Side-chain replacements in a minibinder against an AbiEi family antitoxin

The target was a Streptomyces type IV toxin-antitoxin system AbiEi family antitoxin domain-containing protein.

Target sequence: MSKHATFHWPLLSALRQAQIVEQEREKAASQNYVVAAASLEEARLTLEEARLTLEDAQRRCEGVGTAVKAGEDYLQAHLNNQSHHASGKETADPALAAADTDTSLREELVALLSGAGELRVAQIYALVQATRPTESKSNIRSQLSRLSRQGKIERVRQGVYRALSTGGSGTMN

Starting minibinder: SKKALEKFKTMVKIMLIIFIRMSQSPGKDKEVYAEIMAEMMKEMMKMYKKLKKNGDIDADELDRMMLGMMEIMENQ

Structure prediction before any mutation:
Amino acid sequence: MSKHATFHWPLLSALRQAQIVEQEREKAASQNYVVAAASLEEARLTLEEARLTLEDAQRRCEGVGTAVKAGEDYLQAHLNNQSHHASGKETADPALAAADTDTSLREELVALLSGAGELRVAQIYALVQATRPTESKSNIRSQLSRLSRQGKIERVRQGVYRALSTGGSGTMN
Amino acid sequence: SKKALEKFKTMVKIMLIIFIRMSQSPGKDKEVYAEIMAEMMKEMMKMYKKLKKNGDIDADELDRMMLGMMEIMENQ
Repeated sequence: MSKHATFHWPLLSALRQAQIVEQEREKAASQNYVVAAASLEEARLTLEEARLTLEDAQRRCEGVGTAVKAGEDYLQAHLNNQSHHASGKETADPALAAADTDTSLREELVALLSGAGELRVAQIYALVQATRPTESKSNIRSQLSRLSRQGKIERVRQGVYRALSTGGSGTMN
Repeated sequence: SKKALEKFKTMVKIMLIIFIRMSQSPGKDKEVYAEIMAEMMKEMMKMYKKLKKNGDIDADELDRMMLGMMEIMENQ
């Protein structure tokens, strides 16, 4: 054995041991970093899936809420119309019976628009004729025109009508 | 009775209002309205069966309203 090897052996051995310790420490830190990075990526994917699920649930809640409001608005208007006719004015006079029918039709048209919001005339025909099959399209148009002149509904454009809401335009603000 | 028939007519109108809103909606929102309509149809079928069993109401009128509603939903 040369004296050079003996002279540097204790210091070199200590440095080699320190190198092994630091290499093992580096390896352990690298493994911990890889595990942490994988955990973060898994959490990111889980969060993204949760975000998409939340957006779908929000869209579903909005759809249900809109449908409930449409139904409630129609039902409230329809019940109000029934209250107006609760006095039971039953008459055999054909002219008075025709006037009552037209008044009932006008009230129903307002109720339909309160629920649906905006309707095309063809949709109004279908809605009215579903429960009033003998009602003429000509009379429906005449009553829509009358309601529009009275300011009870709005003609948005030719063949399109919308309800006027006295309570919905700013009452809750 | 007359009250039960009026409730059924009201349900028909609400059903058609929801159908019209569904037909105007984007594709994703149509699925929500279709689910709502399915639940309403289930309740309406219960009421229809109850009204037919009572015999108080003209069954032909009741069937005509059901058929008319279904035709409106199919044709547009």

All structures and outcomes here were computed, and none has been tested by experiment.

1. K13N. Lys13, in the binder's first helix, lay against target Tyr74, Leu127 and Thr131, with a salt bridge to Glu108 and a hydrogen bond to Thr131. The variant ranked about level with the start, which remained the incumbent. Asn13 hydrogen-bonded to target Tyr74 and Glu108 and touched Leu112, which may have offset losing the salt bridge.

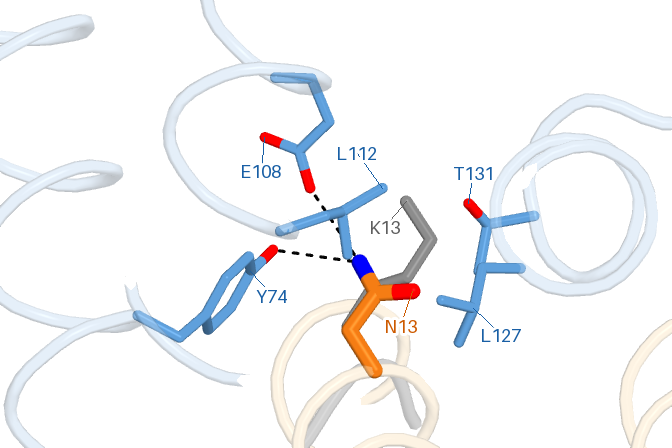
K13N near target Tyr74, Glu108 and Thr131, with the old side chain gray, the new one orange and target residues blue. Each close-up shows one of several predicted models, with close polar atoms joined by dashes; the description keeps to bonds found in a majority of the models.

2. L16F+I18Q. In the same helix, Leu16 rested on target Leu127 and Ile18 on Ala67. The modelled interface was essentially unchanged, and the pair was not kept. Phe16 still met Leu127, while Gln18 reached target Ala67 and Gly71. Binder Ile20 lost target Leu127 and binder Arg21 lost a hydrogen bond, so gains and losses may have cancelled.

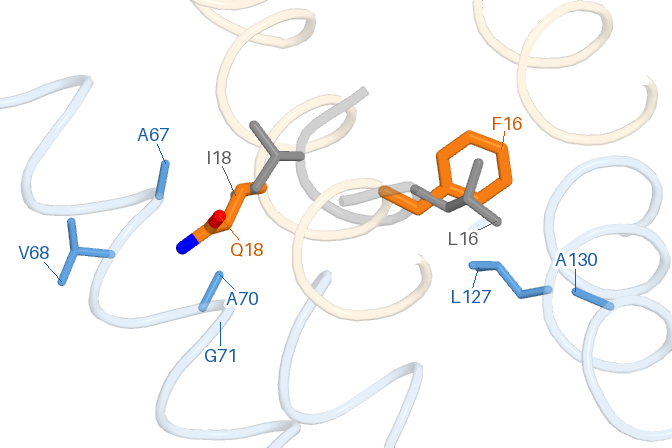
L16F+I18Q beside target Ala67, Gly71 and Leu127.

3. V12Q+K13E. Binder Val12 grazed target Thr131, while Lys13 held its salt bridge to Glu108. This variant ranked far worse and was discarded. The model could not place it reliably. Repulsion between the new glutamate and target Glu108 is a plausible cause, though the two replacements were not separated.

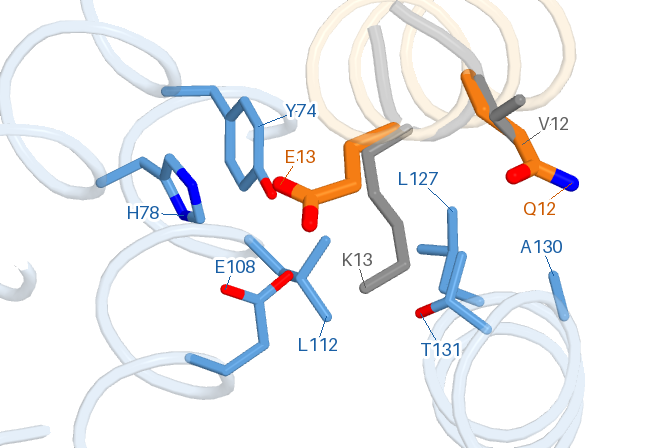
V12Q+K13E with target Tyr74, Glu108 and Thr131.

4. I17W. Binder Ile17 sat against target Tyr74 and Ala116. The replacement was predicted to impair binding severely and was dropped. No dependable arrangement of the complex emerged, probably because the bulky indole ring could not fit where the binder's helix ran close to the target.

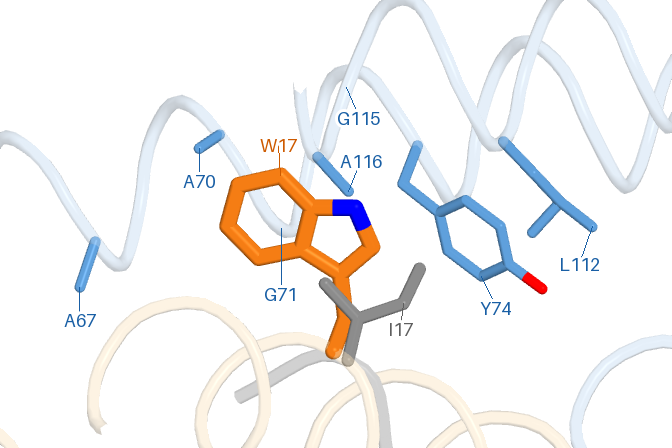
I17W among target Tyr74, Leu112, Gly115 and Ala116.

5. K13R. Binder Lys13 linked target Glu108 and Thr131 while lying against Tyr74 and Leu127. The modelled interface improved, and this variant became the incumbent. Arg13 kept the salt bridge, the hydrogen bond and the Tyr74 contact, and also packed against Glu108; binder Val12 settled onto target Thr131. Arginine's broad guanidinium group may bridge these partners better, despite the like charge of target Arg132 nearby.

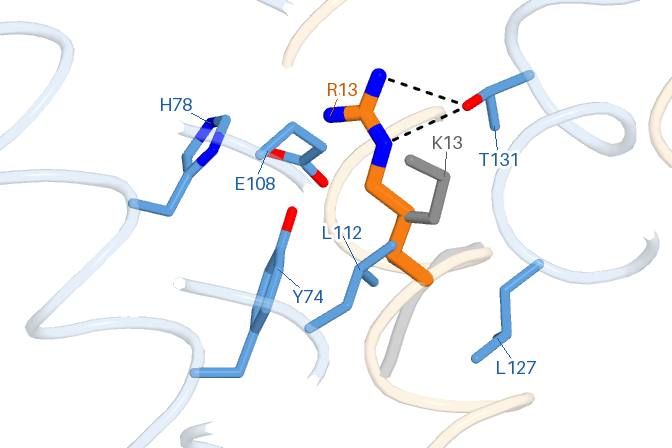
K13R near target Tyr74, Glu108 and Thr131.

6. E6K. Glu6, early in the binder's first helix, had no lasting contact with the target. The variant scored about the same as the incumbent, which stayed. Lys6 touched target Ala99 and formed a salt bridge with Asp102, and binder Lys3 paired with target Asp100. Such peripheral ion pairs may add little because water competes for them.

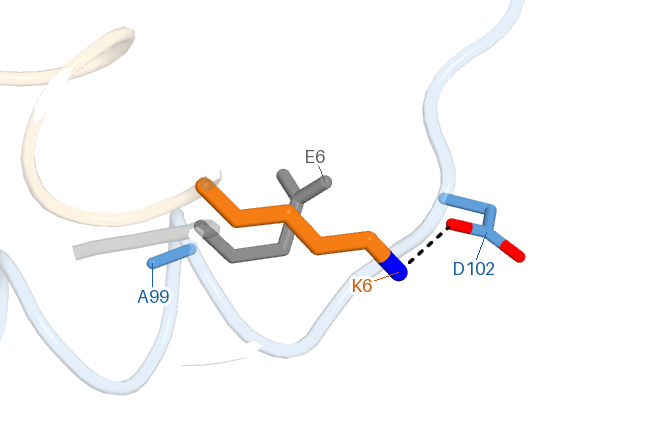
E6K beside target Ala99 and Asp102.

7. R21Q. Binder Arg21 leaned on target Ala70 and Ala116 and hydrogen-bonded to the backbone of Gly115. Predicted binding hardly moved, so arginine remained. Gln21 only brushed this patch, suggesting that the arginine's contacts were dispensable.

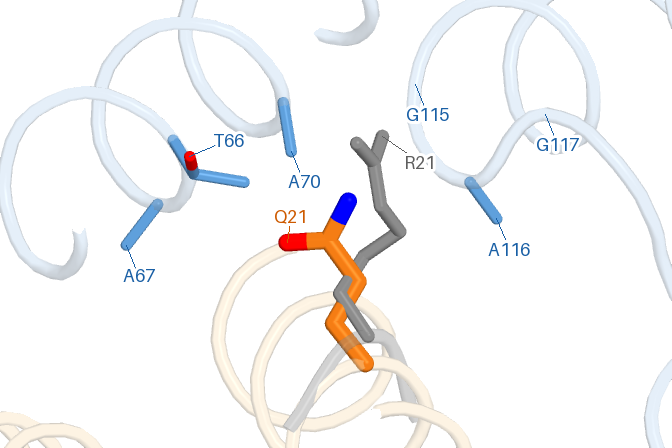
R21Q with target Ala70, Gly115 and Ala116.

8. Q76D. Gln76, the binder's last residue, made glancing contact with target Gln123. The ranking was much the same, and the incumbent stood. Asp76 just reached target Arg120 without a salt bridge, as might be expected of a mobile chain end.

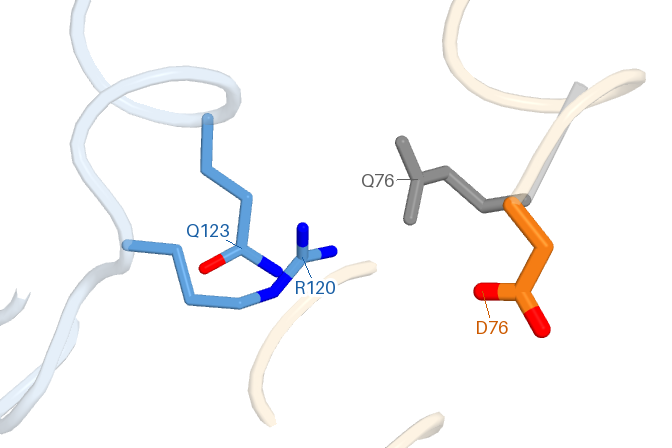
Q76D near target Arg120 and Gln123.

9. L16V. Binder Leu16 made a hydrophobic contact with target Leu127. The variant was expected to be a weaker binder and was set aside. Val16 still touched Leu127, so the contacts alone did not explain the loss. Valine is shorter than leucine or phenylalanine and less suited to a helix, and either trait could have mattered.

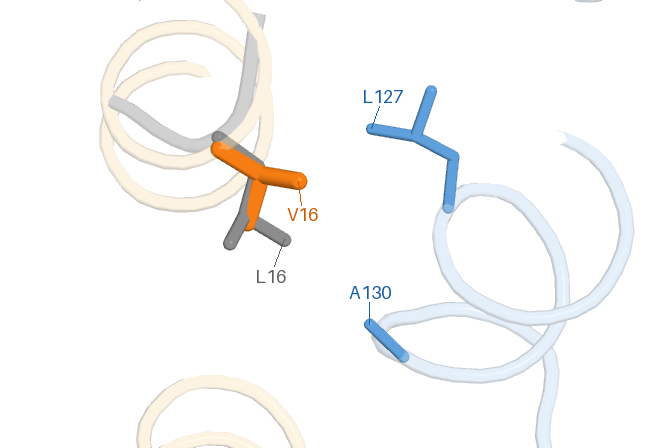
L16V beside target Leu127 and Ala130.

10. V32I+I36Y. In the binder's second helix, Val32 lay on target Arg60 and Ile36 on Val64. The modelled interface deteriorated, and neither replacement was kept. Both new residues retained those partners, but binder Ile18 lost target Ala67. The added bulk may have shifted the binder, although neither replacement could be blamed individually.

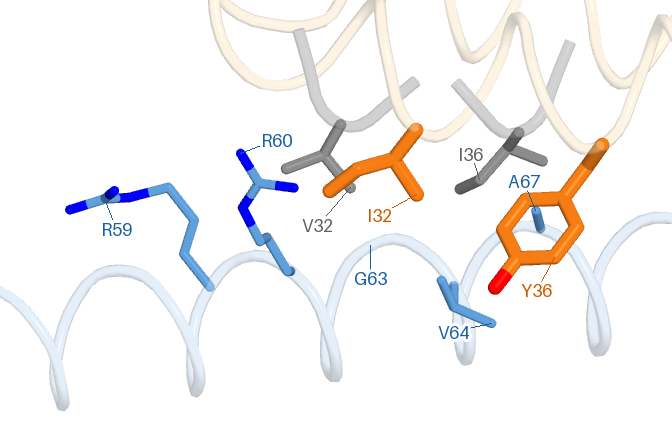
V32I+I36Y with target Arg60, Val64 and Ala67.

11. I14A. Ile14, in the binder's first helix, was packed against target Tyr74. The variant scored below the incumbent and was rejected. Ala14 scarcely reached target Tyr74 and Leu75, so a methyl group was probably too small to cover this hydrophobic surface.

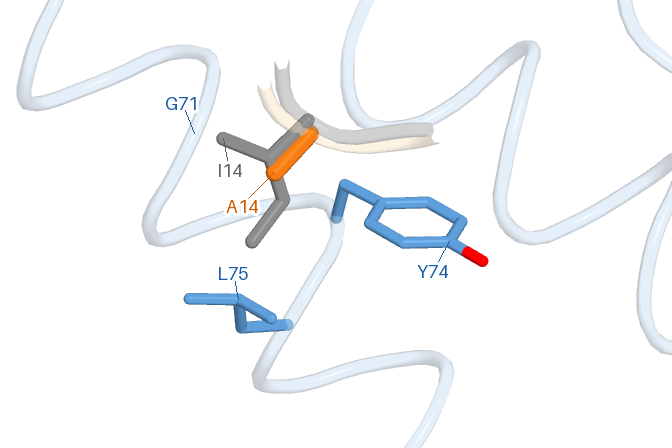
I14A near target Gly71, Tyr74 and Leu75.

12. R21M+I36L. Binder Arg21 contacted target Ala70, Ala116 and the Gly115 backbone, and Ile36 contacted Val64. The pair ranked no better or worse to any clear degree, leaving the incumbent in place. Met21 lay along target Thr66, Ala67 and Ala70, and Leu36 kept Val64. Nonpolar packing apparently could stand in for the arginine's hydrogen bond.

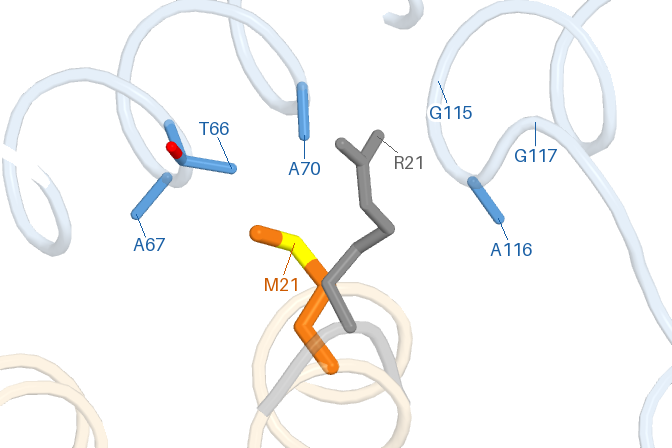
R21M beside target Thr66, Ala67, Ala70 and Ala116.

13. V32L+G68R. Binder Val32 touched target Arg60, while Gly68, in the third helix, had no persistent partner. The pair was predicted to improve binding, and both replacements entered the incumbent. Leu32 extended its packing to target Gly63. Arg68 hydrogen-bonded to the backbone of target Gln129 and Ala130 and rested on Ala130 and Pro133. Carbonyls exposed near the end of a helix suit arginine, but either replacement could have supplied the gain.

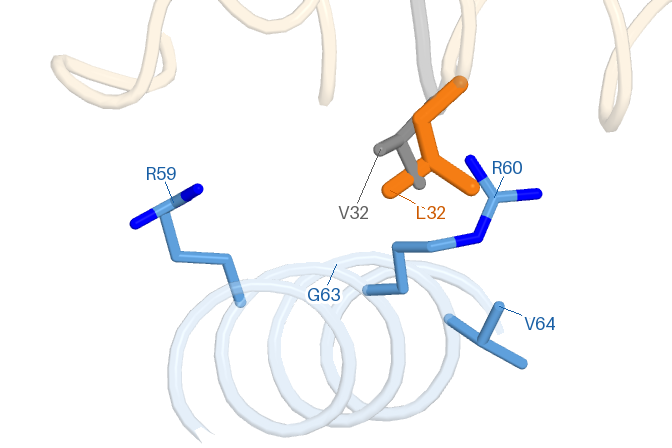
V32L near target Arg59, Arg60, Gly63 and Val64.

14. I17Q+I72H. Binder Ile17 now contacted target Tyr74, Leu112, Gly115 and Ala116, and Ile72, in the third helix, met Ala126. The variant scored far below the incumbent and was abandoned. Its position on the target was uncertain. Both replacements put polar groups against largely nonpolar surfaces, a likely cost that this step could not divide between them.

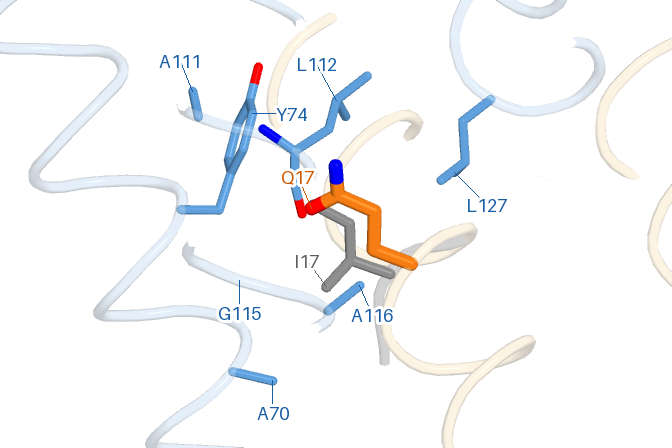
I17Q among target Tyr74, Leu112, Gly115 and Ala116.

15. I17A. Binder Ile17 occupied the space bounded by target Tyr74, Leu112, Gly115 and Ala116. This variant ranked better and took over as the incumbent. Ala17 kept these partners except Leu112. Binder Thr10 gained packing on target His78, and binder Ile18 on Ala70 and Gly71, while binder Ile20 lost Leu119 and Gln123. The smaller side chain probably let the helix settle closer, consistent with the poor showing of tryptophan.

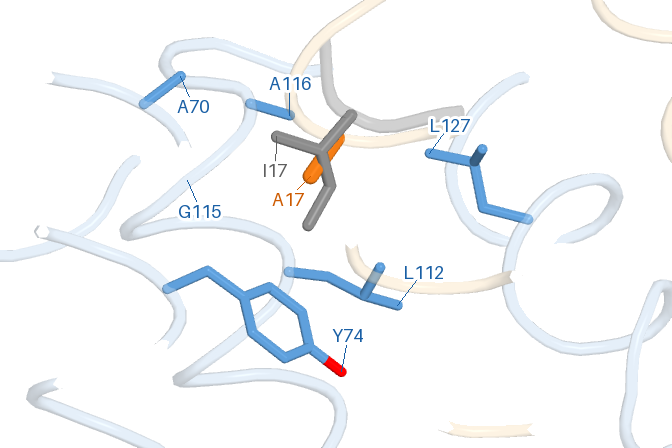
I17A with target Tyr74, Leu112, Gly115 and Ala116.

16. A17Q. Binder Ala17 nestled against target Tyr74, Gly115 and Ala116. Predicted binding fell sharply, and alanine stayed. The model found no trustworthy placement. Glutamine was thus harmful on its own here, presumably because its amide would be buried in a tight, nonpolar site.

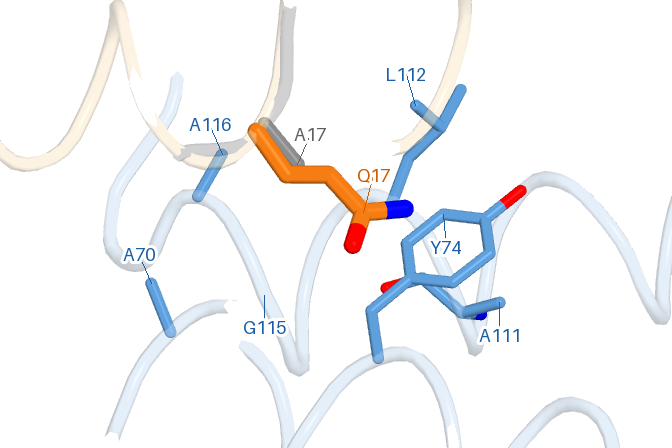
A17Q near target Tyr74, Gly115 and Ala116.

17. A17L. The binder's Ala17 again began against target Tyr74, Gly115 and Ala116. The modelled interface deteriorated, so the incumbent was retained. Leu17 reached target Leu112 and Leu127, but the packing that binder Thr10 and Ile18 had gained in step 15 disappeared. That reversal suggested that a larger side chain, even a hydrophobic one, propped the helix away.

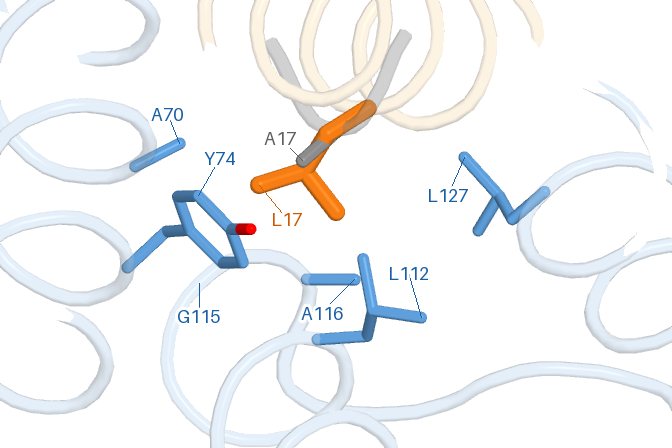
A17L among target Tyr74, Leu112, Ala116 and Leu127.

18. L16K+I18K. Binder Leu16 covered target Leu127, and Ile18 lay across Ala67, Ala70 and Gly71. The variant was expected to be a much weaker binder and was not adopted. No reliable complex was predicted. Burying charges against these nonpolar patches was the likely problem, though each lysine's share was unknown.

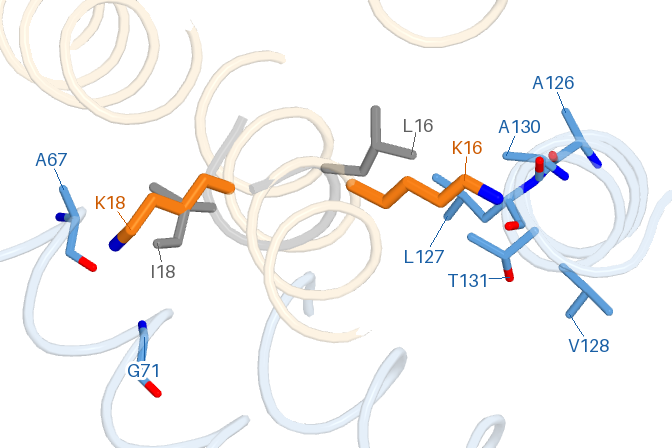
L16K+I18K with target Ala67, Gly71 and Leu127.

The best design overall came from step 15 and carried K13R+I17A+V32L+G68R. It ranked far better than the start, with a confidently predicted interface.

Final sequence: SKKALEKFKTMVRIMLAIFIRMSQSPGKDKELYAEIMAEMMKEMMKMYKKLKKNGDIDADELDRMMLRMMEIMENQ

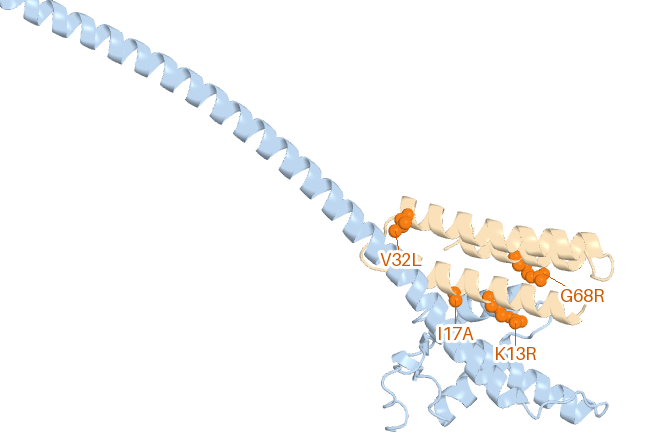
The final complex, with the target pale blue, the binder pale orange and side chains that differ from the start as orange spheres.

For this target, the predictions favored a closely seated first helix with a mostly nonpolar face. Binder position 17 did best with alanine against target Tyr74, Gly115 and Ala116. Its neighbors needed more bulk, with isoleucine preferred to alanine at 14, against Tyr74, and leucine to valine at 16, against Leu127. Position 13 favored arginine, linking target Glu108 and Thr131. Leucine at 32, on target Arg60, and arginine at 68, on the Gln129 and Ala130 backbone, were favored as a pair. Position 21 tolerated different side chains, and new charges at 6 or 76 brought no clear benefit.

The predictions argued most directly against bulky or polar residues at binder position 17. Paired replacements also cautioned, less certainly, against glutamate facing target Glu108, lysines at 16 and 18, and isoleucine at 32 combined with tyrosine at 36.